# Shaping a minibinder for centromere protein S

Centromere protein S is a small histone-fold protein involved in DNA repair and kinetochore assembly. The site considered here is a broad, mostly helical surface, with hydrophobic side chains bordered by polar and charged ones. A 67-residue minibinder meets it with two helices joined by an acidic loop.

The target sequence: MEEEAETEEQQRFSYQQRLKAAVHYTVGCLCEEVALDKEMQFSKQTIAAISELTFRQCENFAKDLEMFARHAKRTTINTEDVKLLARRSNSLLKYITDKSEEIAQINLERKAQKKKKSEDGSKNSRQPAEAGVVESEN

The starting binder: NKKERLKIIVEIQYKALQKLMEELLEKILEYEEDDDDDDDDKEERIELIFEILKFNIKNILIYVVNQ

This is the structural model for those sequences.
């Protein structure tokens, strides 16, 4: 009576069904937005088809990311792997790269503010560690 | 301003989908095992994935509208 394997497989199936439902709902809301903007209607069949395609894309993204990491001999996914999902569209890749830089800049500034808030006089401390690392020289 | 209210609703739905997808990606990919990864870096990756999804959904919708 070992439930561990069944529990994992049942949990994976349950999560996939939740993702499928969430994708369907989100696509429906987006279709309604476009319908109002363009003064048109999308049939239930069209919404269901777009939702199915979107869900398949989510599945394919997960498989691709795993393969990208595995090809690089890694067990973890990184930002470069995510950028490869946009590899087939140069405009999308450009947009995603720019977005990544924007997020990284925001996070860097947030970390700098956090350091400043600590008020440790931290810019030029009299710690024995010098800011200039000993660089390897010729 | 019905169009603006719908945009807010769609944004809320994308955030809910993002949160759910993050949870499911963690379970499916198991990529967080024994990682010193920064929470900011993980959140960035998930946000970029959702930006790609949004782009692809919008392209499908533009194609459908033009048919």
């Amino acid at each position: 009576m070992e439930e561990e394997a069944e529990t994992e497989e049942q949990q994976r199936f349950s999560y996939q069904q939740r993702l499928k439902a969430a994708v369907h709902y989100t696509v429906g809301c987006l279709c309604e937005e476009v319908a109002l903007d363009k003064e048109m209607q999308f049939s239930k069949q069209t919404i269901a088809a777009i939702s199915e395609l979107t869900f398949r894309q989510c599945e394919n993204f997960a498989k691709d990311l795993e393969m990208f990491a595995r090809h690089a001999k890694r067990t973890t996914i990184n930002t470069e792997d995510v950028k490869l999902l946009a590899r087939r569209s140069n405009s999308l890749l450009k947009y995603i790269t720019d977005k990544s830089e924007e997020i990284a800049q925001i996070n860097l500034e947030r970390k700098a503010q956090k350091k400043k808030k600590s008020e440790d006089g931290s810019k030029n401390s009299r710690q024995p560690a010098e800011a200039g690392v000993v660089e390897s020289e010729n | 301003n019905k169009k603006e209210r719908l945009k807010i609703i769609v944004e809320i739905q994308y955030k809910a989908l993002q949160k759910l997808m993050e949870e499911l990606l963690e379970k499916i990919l198991e990529y967080e095992e024994d990682d010193d990864d920064d929470d900011d870096d993980k959140e960035e990756r998930i946000e970029l994935i959702f930006e790609i999804l949004k782009f692809n959904i919008k392209n499908i919708l533009i194609y459908v509208v033009n048919q």

All structures and effects here come from computation rather than experiment. Each variant makes one substitution in the binder and is compared with the best design so far.

## Along the first helix

In the computational model, does I28→R tighten or loosen the complex? It tightens it. At the end of the binder's first helix, isoleucine only grazes target R12 and A62. Arginine lies against target A62 and K63 and forms a salt bridge with E66. Its long, positively charged side chain probably suits this polar edge better, and R28 is carried forward.

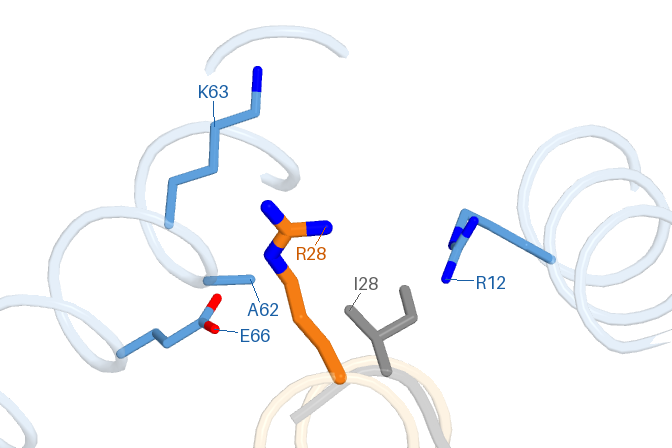
I28→R near target R12, A62, K63 and E66, with the old side chain gray, the new one orange and the target's residues blue. Dashes in these pictures mark polar contacts in a single prediction; the text goes by what most predictions agree on, which may be fewer bonds.

Does M21→Q damage predicted binding? It does, severely. Methionine rests against target C58, whereas glutamine finds no lasting partner, and the binder's K3 loses its salt bridge to target D37. The side chains are similar in length, so the likely problem is a polar amide in a hydrophobic spot.

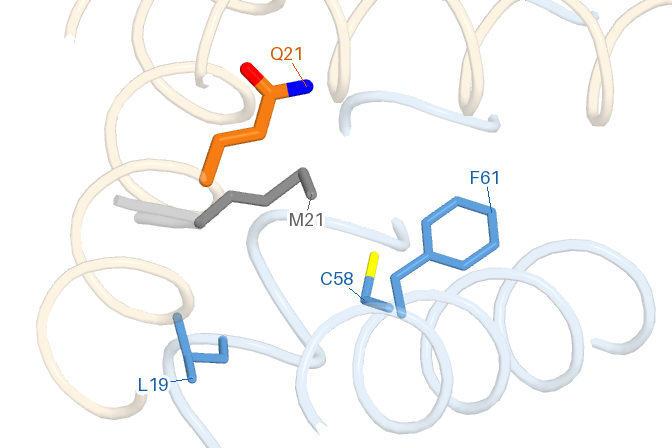
M21→Q with target L19, C58 and F61.

Could K27→F give the binder a tighter hold? No, the predicted hold is looser. Lysine lies along target Y15, and phenylalanine keeps that contact while adding Q11 and R12. The contacts do not explain the decline, though a greasy ring may be a poor match for such polar neighbors.

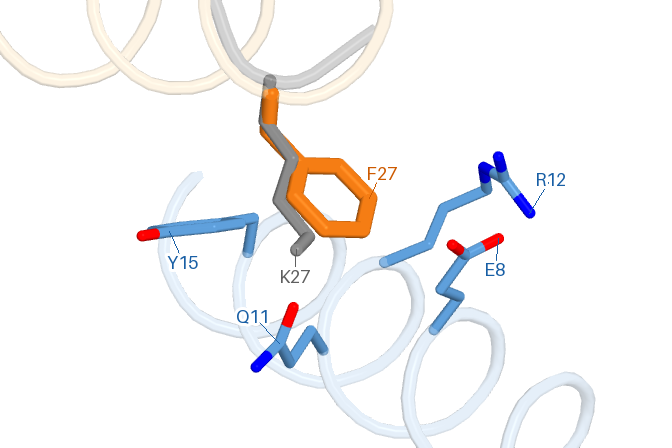
K27→F with target E8, Q11, R12 and Y15.

Suppose we swap in E23→D: would that be an upgrade? No, it is a predicted downgrade. Both residues touch target Y15, but only glutamate forms a salt bridge with target R18. Aspartate carries the same charge on a side chain one carbon shorter, and apparently cannot reach.

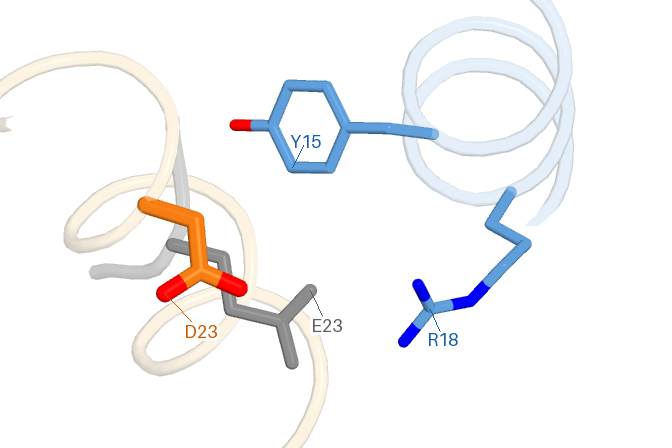
E23→D with target Y15 and R18.

## The middle of the second helix

Does I52→Y tighten or loosen the modelled complex? It loosens it greatly, and the binder can no longer be placed with confidence. Isoleucine sits among target F61, L85 and I96. There are no reliable new contacts to inspect, but a large ring with a polar hydroxyl plausibly does not fit this hydrophobic pocket.

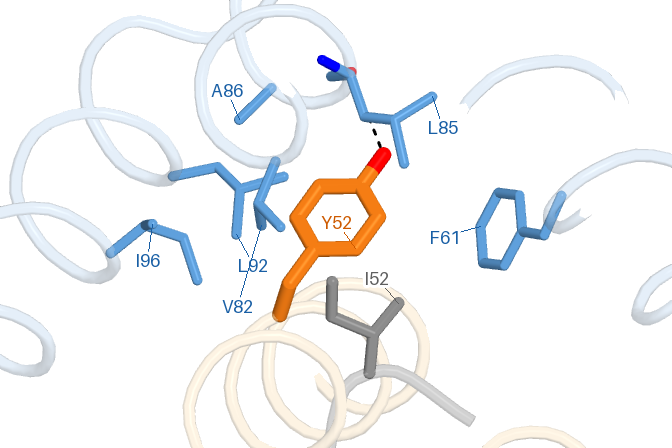
I52→Y with target F61, V82, L85, A86, L92 and I96.

## The first helix and its N-terminal turns

Is Q13→M harmful to predicted binding? Yes, binding suffers badly. Glutamine touches target Y25 and T26, while methionine keeps only T26. Nearer the N-terminus, binder K3 loses its salt bridge and binder L6 leaves target E32 and L36. The more hydrophobic side chain may draw the helix into a less favorable position.

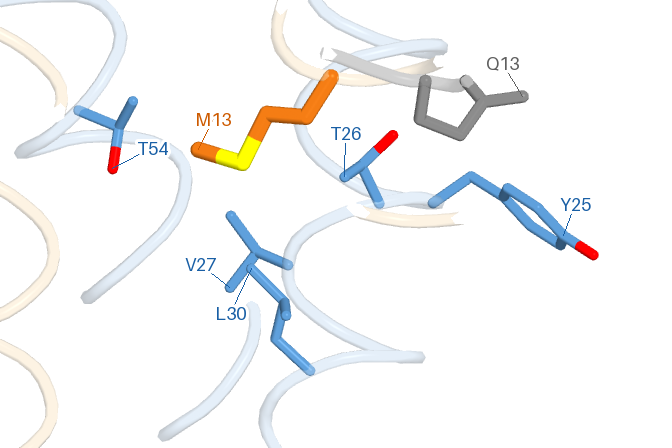
Q13→M with target Y25, T26, V27, L30 and T54.

Might L20→F strengthen the binder's grip? No, the computed grip is weaker. Leucine contacts target R18 and L19, whereas phenylalanine contacts L19 and A22. The salt bridge from binder E23 to target R18 also disappears, suggesting that the bulkier ring disturbs this edge of the interface.

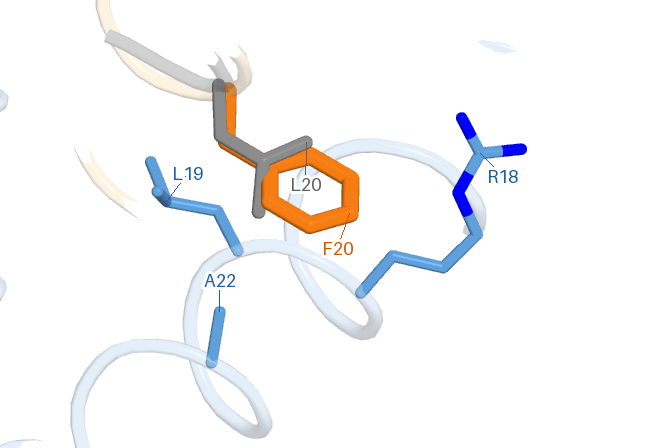
L20→F with target R18, L19 and A22.

Would L6→P be a step up? No, the model makes it a step down. Leucine leans on target E32 and L36, while proline makes no consistent contact, and binder K3, V10 and Y14 each lose an interaction. Proline cannot donate a backbone hydrogen bond, so it may distort the helix as well as removing leucine's surface.

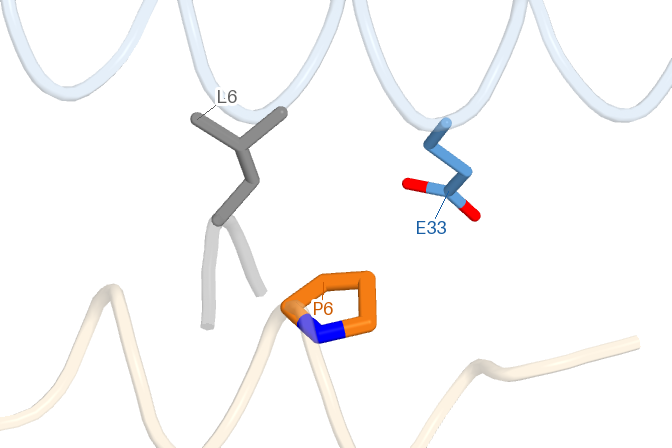
L6→P near target E33, with the old binder superimposed on the new pose.

Does V10→I make the modelled complex tighter or looser? It makes it tighter. Valine touches target C29 and L30, and isoleucine keeps both while also reaching E33. One extra carbon seems to fill the space better without changing the side chain's branched, hydrophobic character. I10 joins R28 in the best design so far.

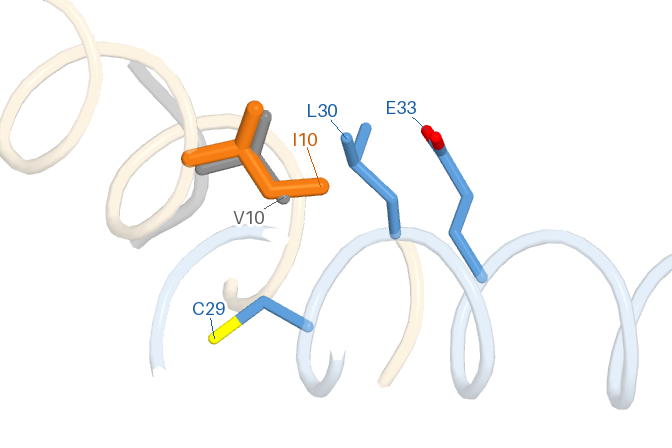
V10→I with target C29, L30 and E33.

Does Q13→Y hurt predicted binding? It does, by a wide margin. Tyrosine gives up glutamine's contact with target Y25 and meets V23, T26 and V27 instead. Binder K3, L6 and I10 all lose interactions, while binder L20 and L24 gain target C58. As with methionine, a more hydrophobic residue here appears to pull the helix out of place.

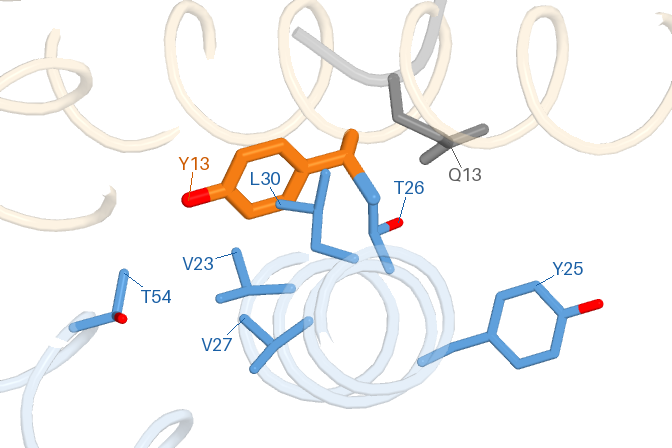
Q13→Y with target V23, Y25, T26, V27, L30 and T54.

Could K7→N secure the binder more firmly? No, it is predicted to hold less firmly. Lysine only brushes target E33, and asparagine has no stable contact. Farther along, binder Y14 and L17 lose contacts while L20 and L24 gain others. So small a local change hardly explains this, although asparagine's weaker preference for helices could contribute.

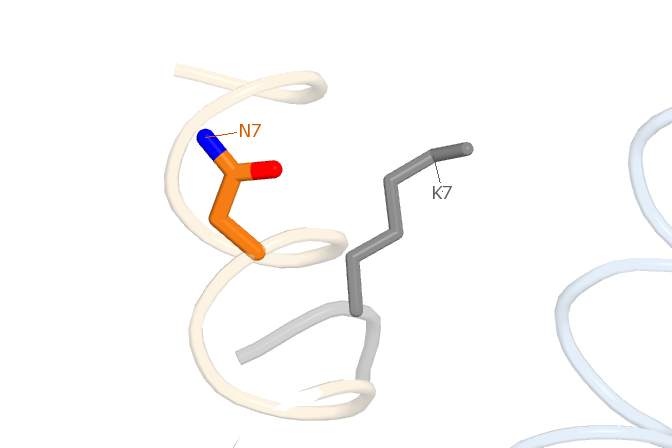
K7→N with the old binder superimposed on the new pose and no target residue near enough to draw.

If we introduce L25→S, is that an upgrade? No, it is a large downgrade in the model. Leucine rests on target A62, whereas serine merely skims target I77, and binder I10 and Y14 both lose target L30. A small polar residue probably removes hydrophobic support that helps seat the whole helix.

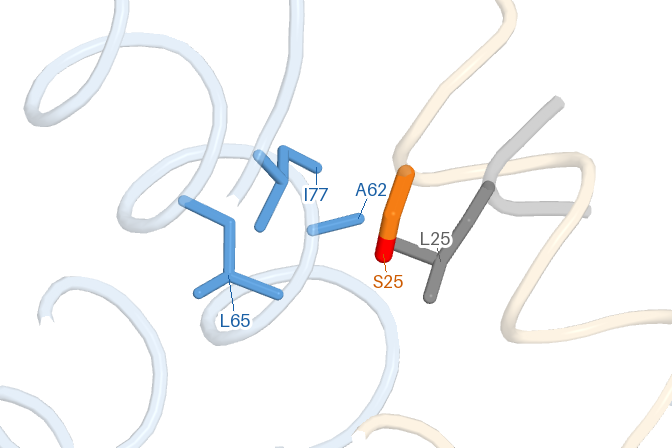
L25→S with target A62, L65 and I77.

## The second helix, from tip to middle

In the model, does V65→W draw the partners closer or loosen the complex? It loosens the complex. Near the binder's C-terminus, valine touches M40 in a target loop, and tryptophan adds target Q41 and F42. On the other helix, however, binder Y14 loses target T26 and L30, and binder L17 loses A22. The large ring may win local contact at the expense of the overall fit.

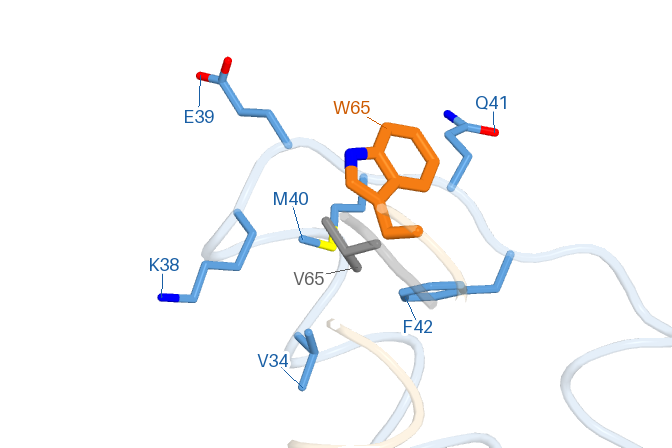
V65→W with target V34, K38, E39, M40, Q41 and F42.

Does I52→V impair predicted binding? Yes, sharply. In the best design so far, isoleucine touches target F61, L85, L92 and I96, but valine retains only F61 and I96. Binder R45 also loses target T79 and V82. Taken with the tyrosine variant, this suggests a pocket sensitive to size, which valine underfills.

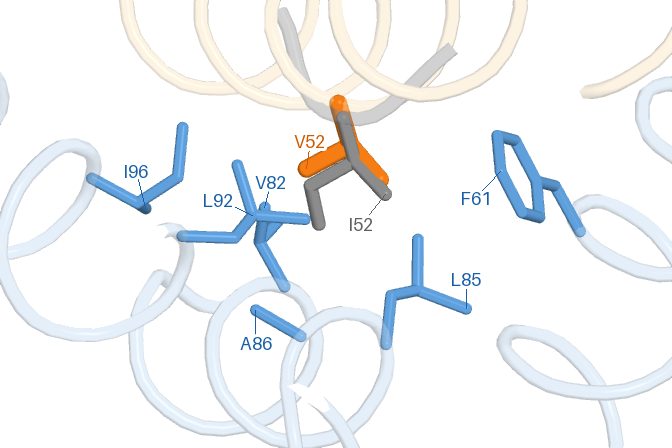
I52→V with target F61, V82, L85, A86, L92 and I96.

## The central hydrophobic surface

Could L24→Y give the binder a tighter hold? Yes, the predicted hold is much tighter. Leucine, on the first helix, touches only target L19, while tyrosine spans Q16, L19, F55 and C58. The ring seems to fill unused space between target helices. The binder's loop also gains hydrogen bonds, from the backbones of E30 and E32 to target E66 and T75 respectively, although binder R45 loses its bond to target I77. Y24 is kept.

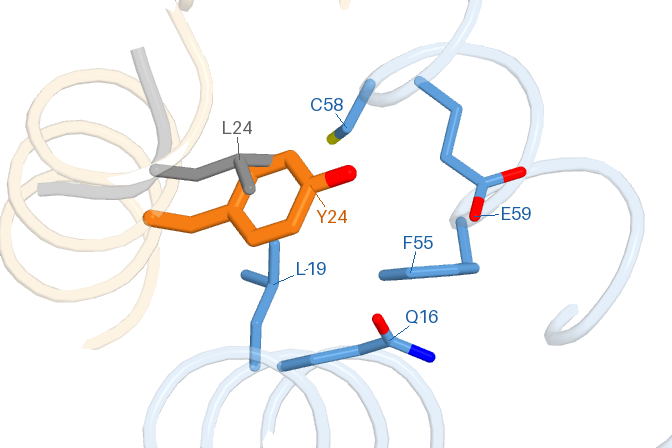
L24→Y with target Q16, L19, F55, C58 and E59.

With Y24 in place, would I52→V be an upgrade? No, it is a predicted downgrade, though a milder one than before. Valine again keeps target F61 and I96 but loses L85 and L92, and binder Y24 slips off target F55. The pocket still appears to need isoleucine's extra carbon.

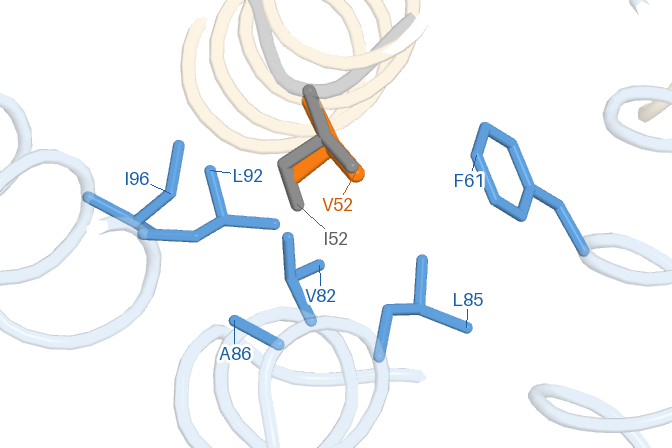
I52→V in the Y24 binder, with target F61, V82, L85, A86, L92 and I96.

## What the target asks of a binder

The best design overall combines I28→R, V10→I and L24→Y. It has a confidently modelled interface and is predicted to bind far better than the starting binder.

Its sequence: NKKERLKIIIEIQYKALQKLMEEYLEKRLEYEEDDDDDDDDKEERIELIFEILKFNIKNILIYVVNQ

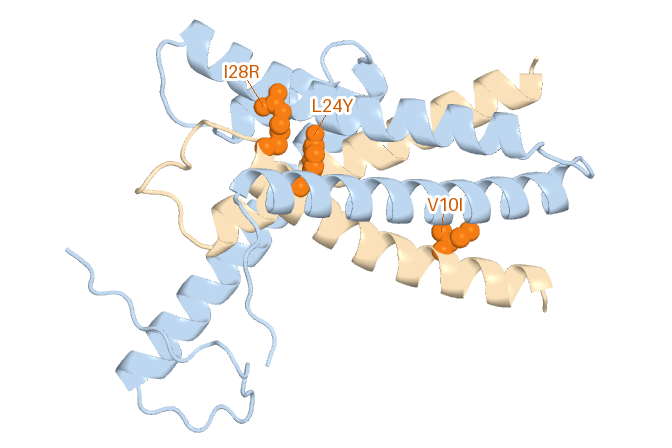
The whole final complex, with the target pale blue, the binder pale orange and the side chains that differ from the start as orange spheres.

The predictions favor hydrophobic side chains sized to their sites. On the binder's first helix, that means isoleucine at 10 against target C29 and L30, tyrosine at 24 beside target L19, F55 and C58, and retaining L6, L20, M21 and L25. On the second helix, it means isoleucine at 52 among target F61, L85, L92 and I96.

At the edges, the models prefer longer polar or charged side chains: arginine at 28 to pair with target E66, glutamine at 13 beside target Y25, and lysine at 7 and 27. Glutamate is favored over aspartate at 23, although its salt bridge is absent from the final model.

The predictions argue against polar replacements at binder positions 21 and 25, proline at 6, methionine or tyrosine at 13, and either valine or tyrosine at 52. Aromatic rings at 20, 27 and 65 are also disfavored, even where they touch more of the target. Extra bulk appears to help only where the surface has a suitable space for it.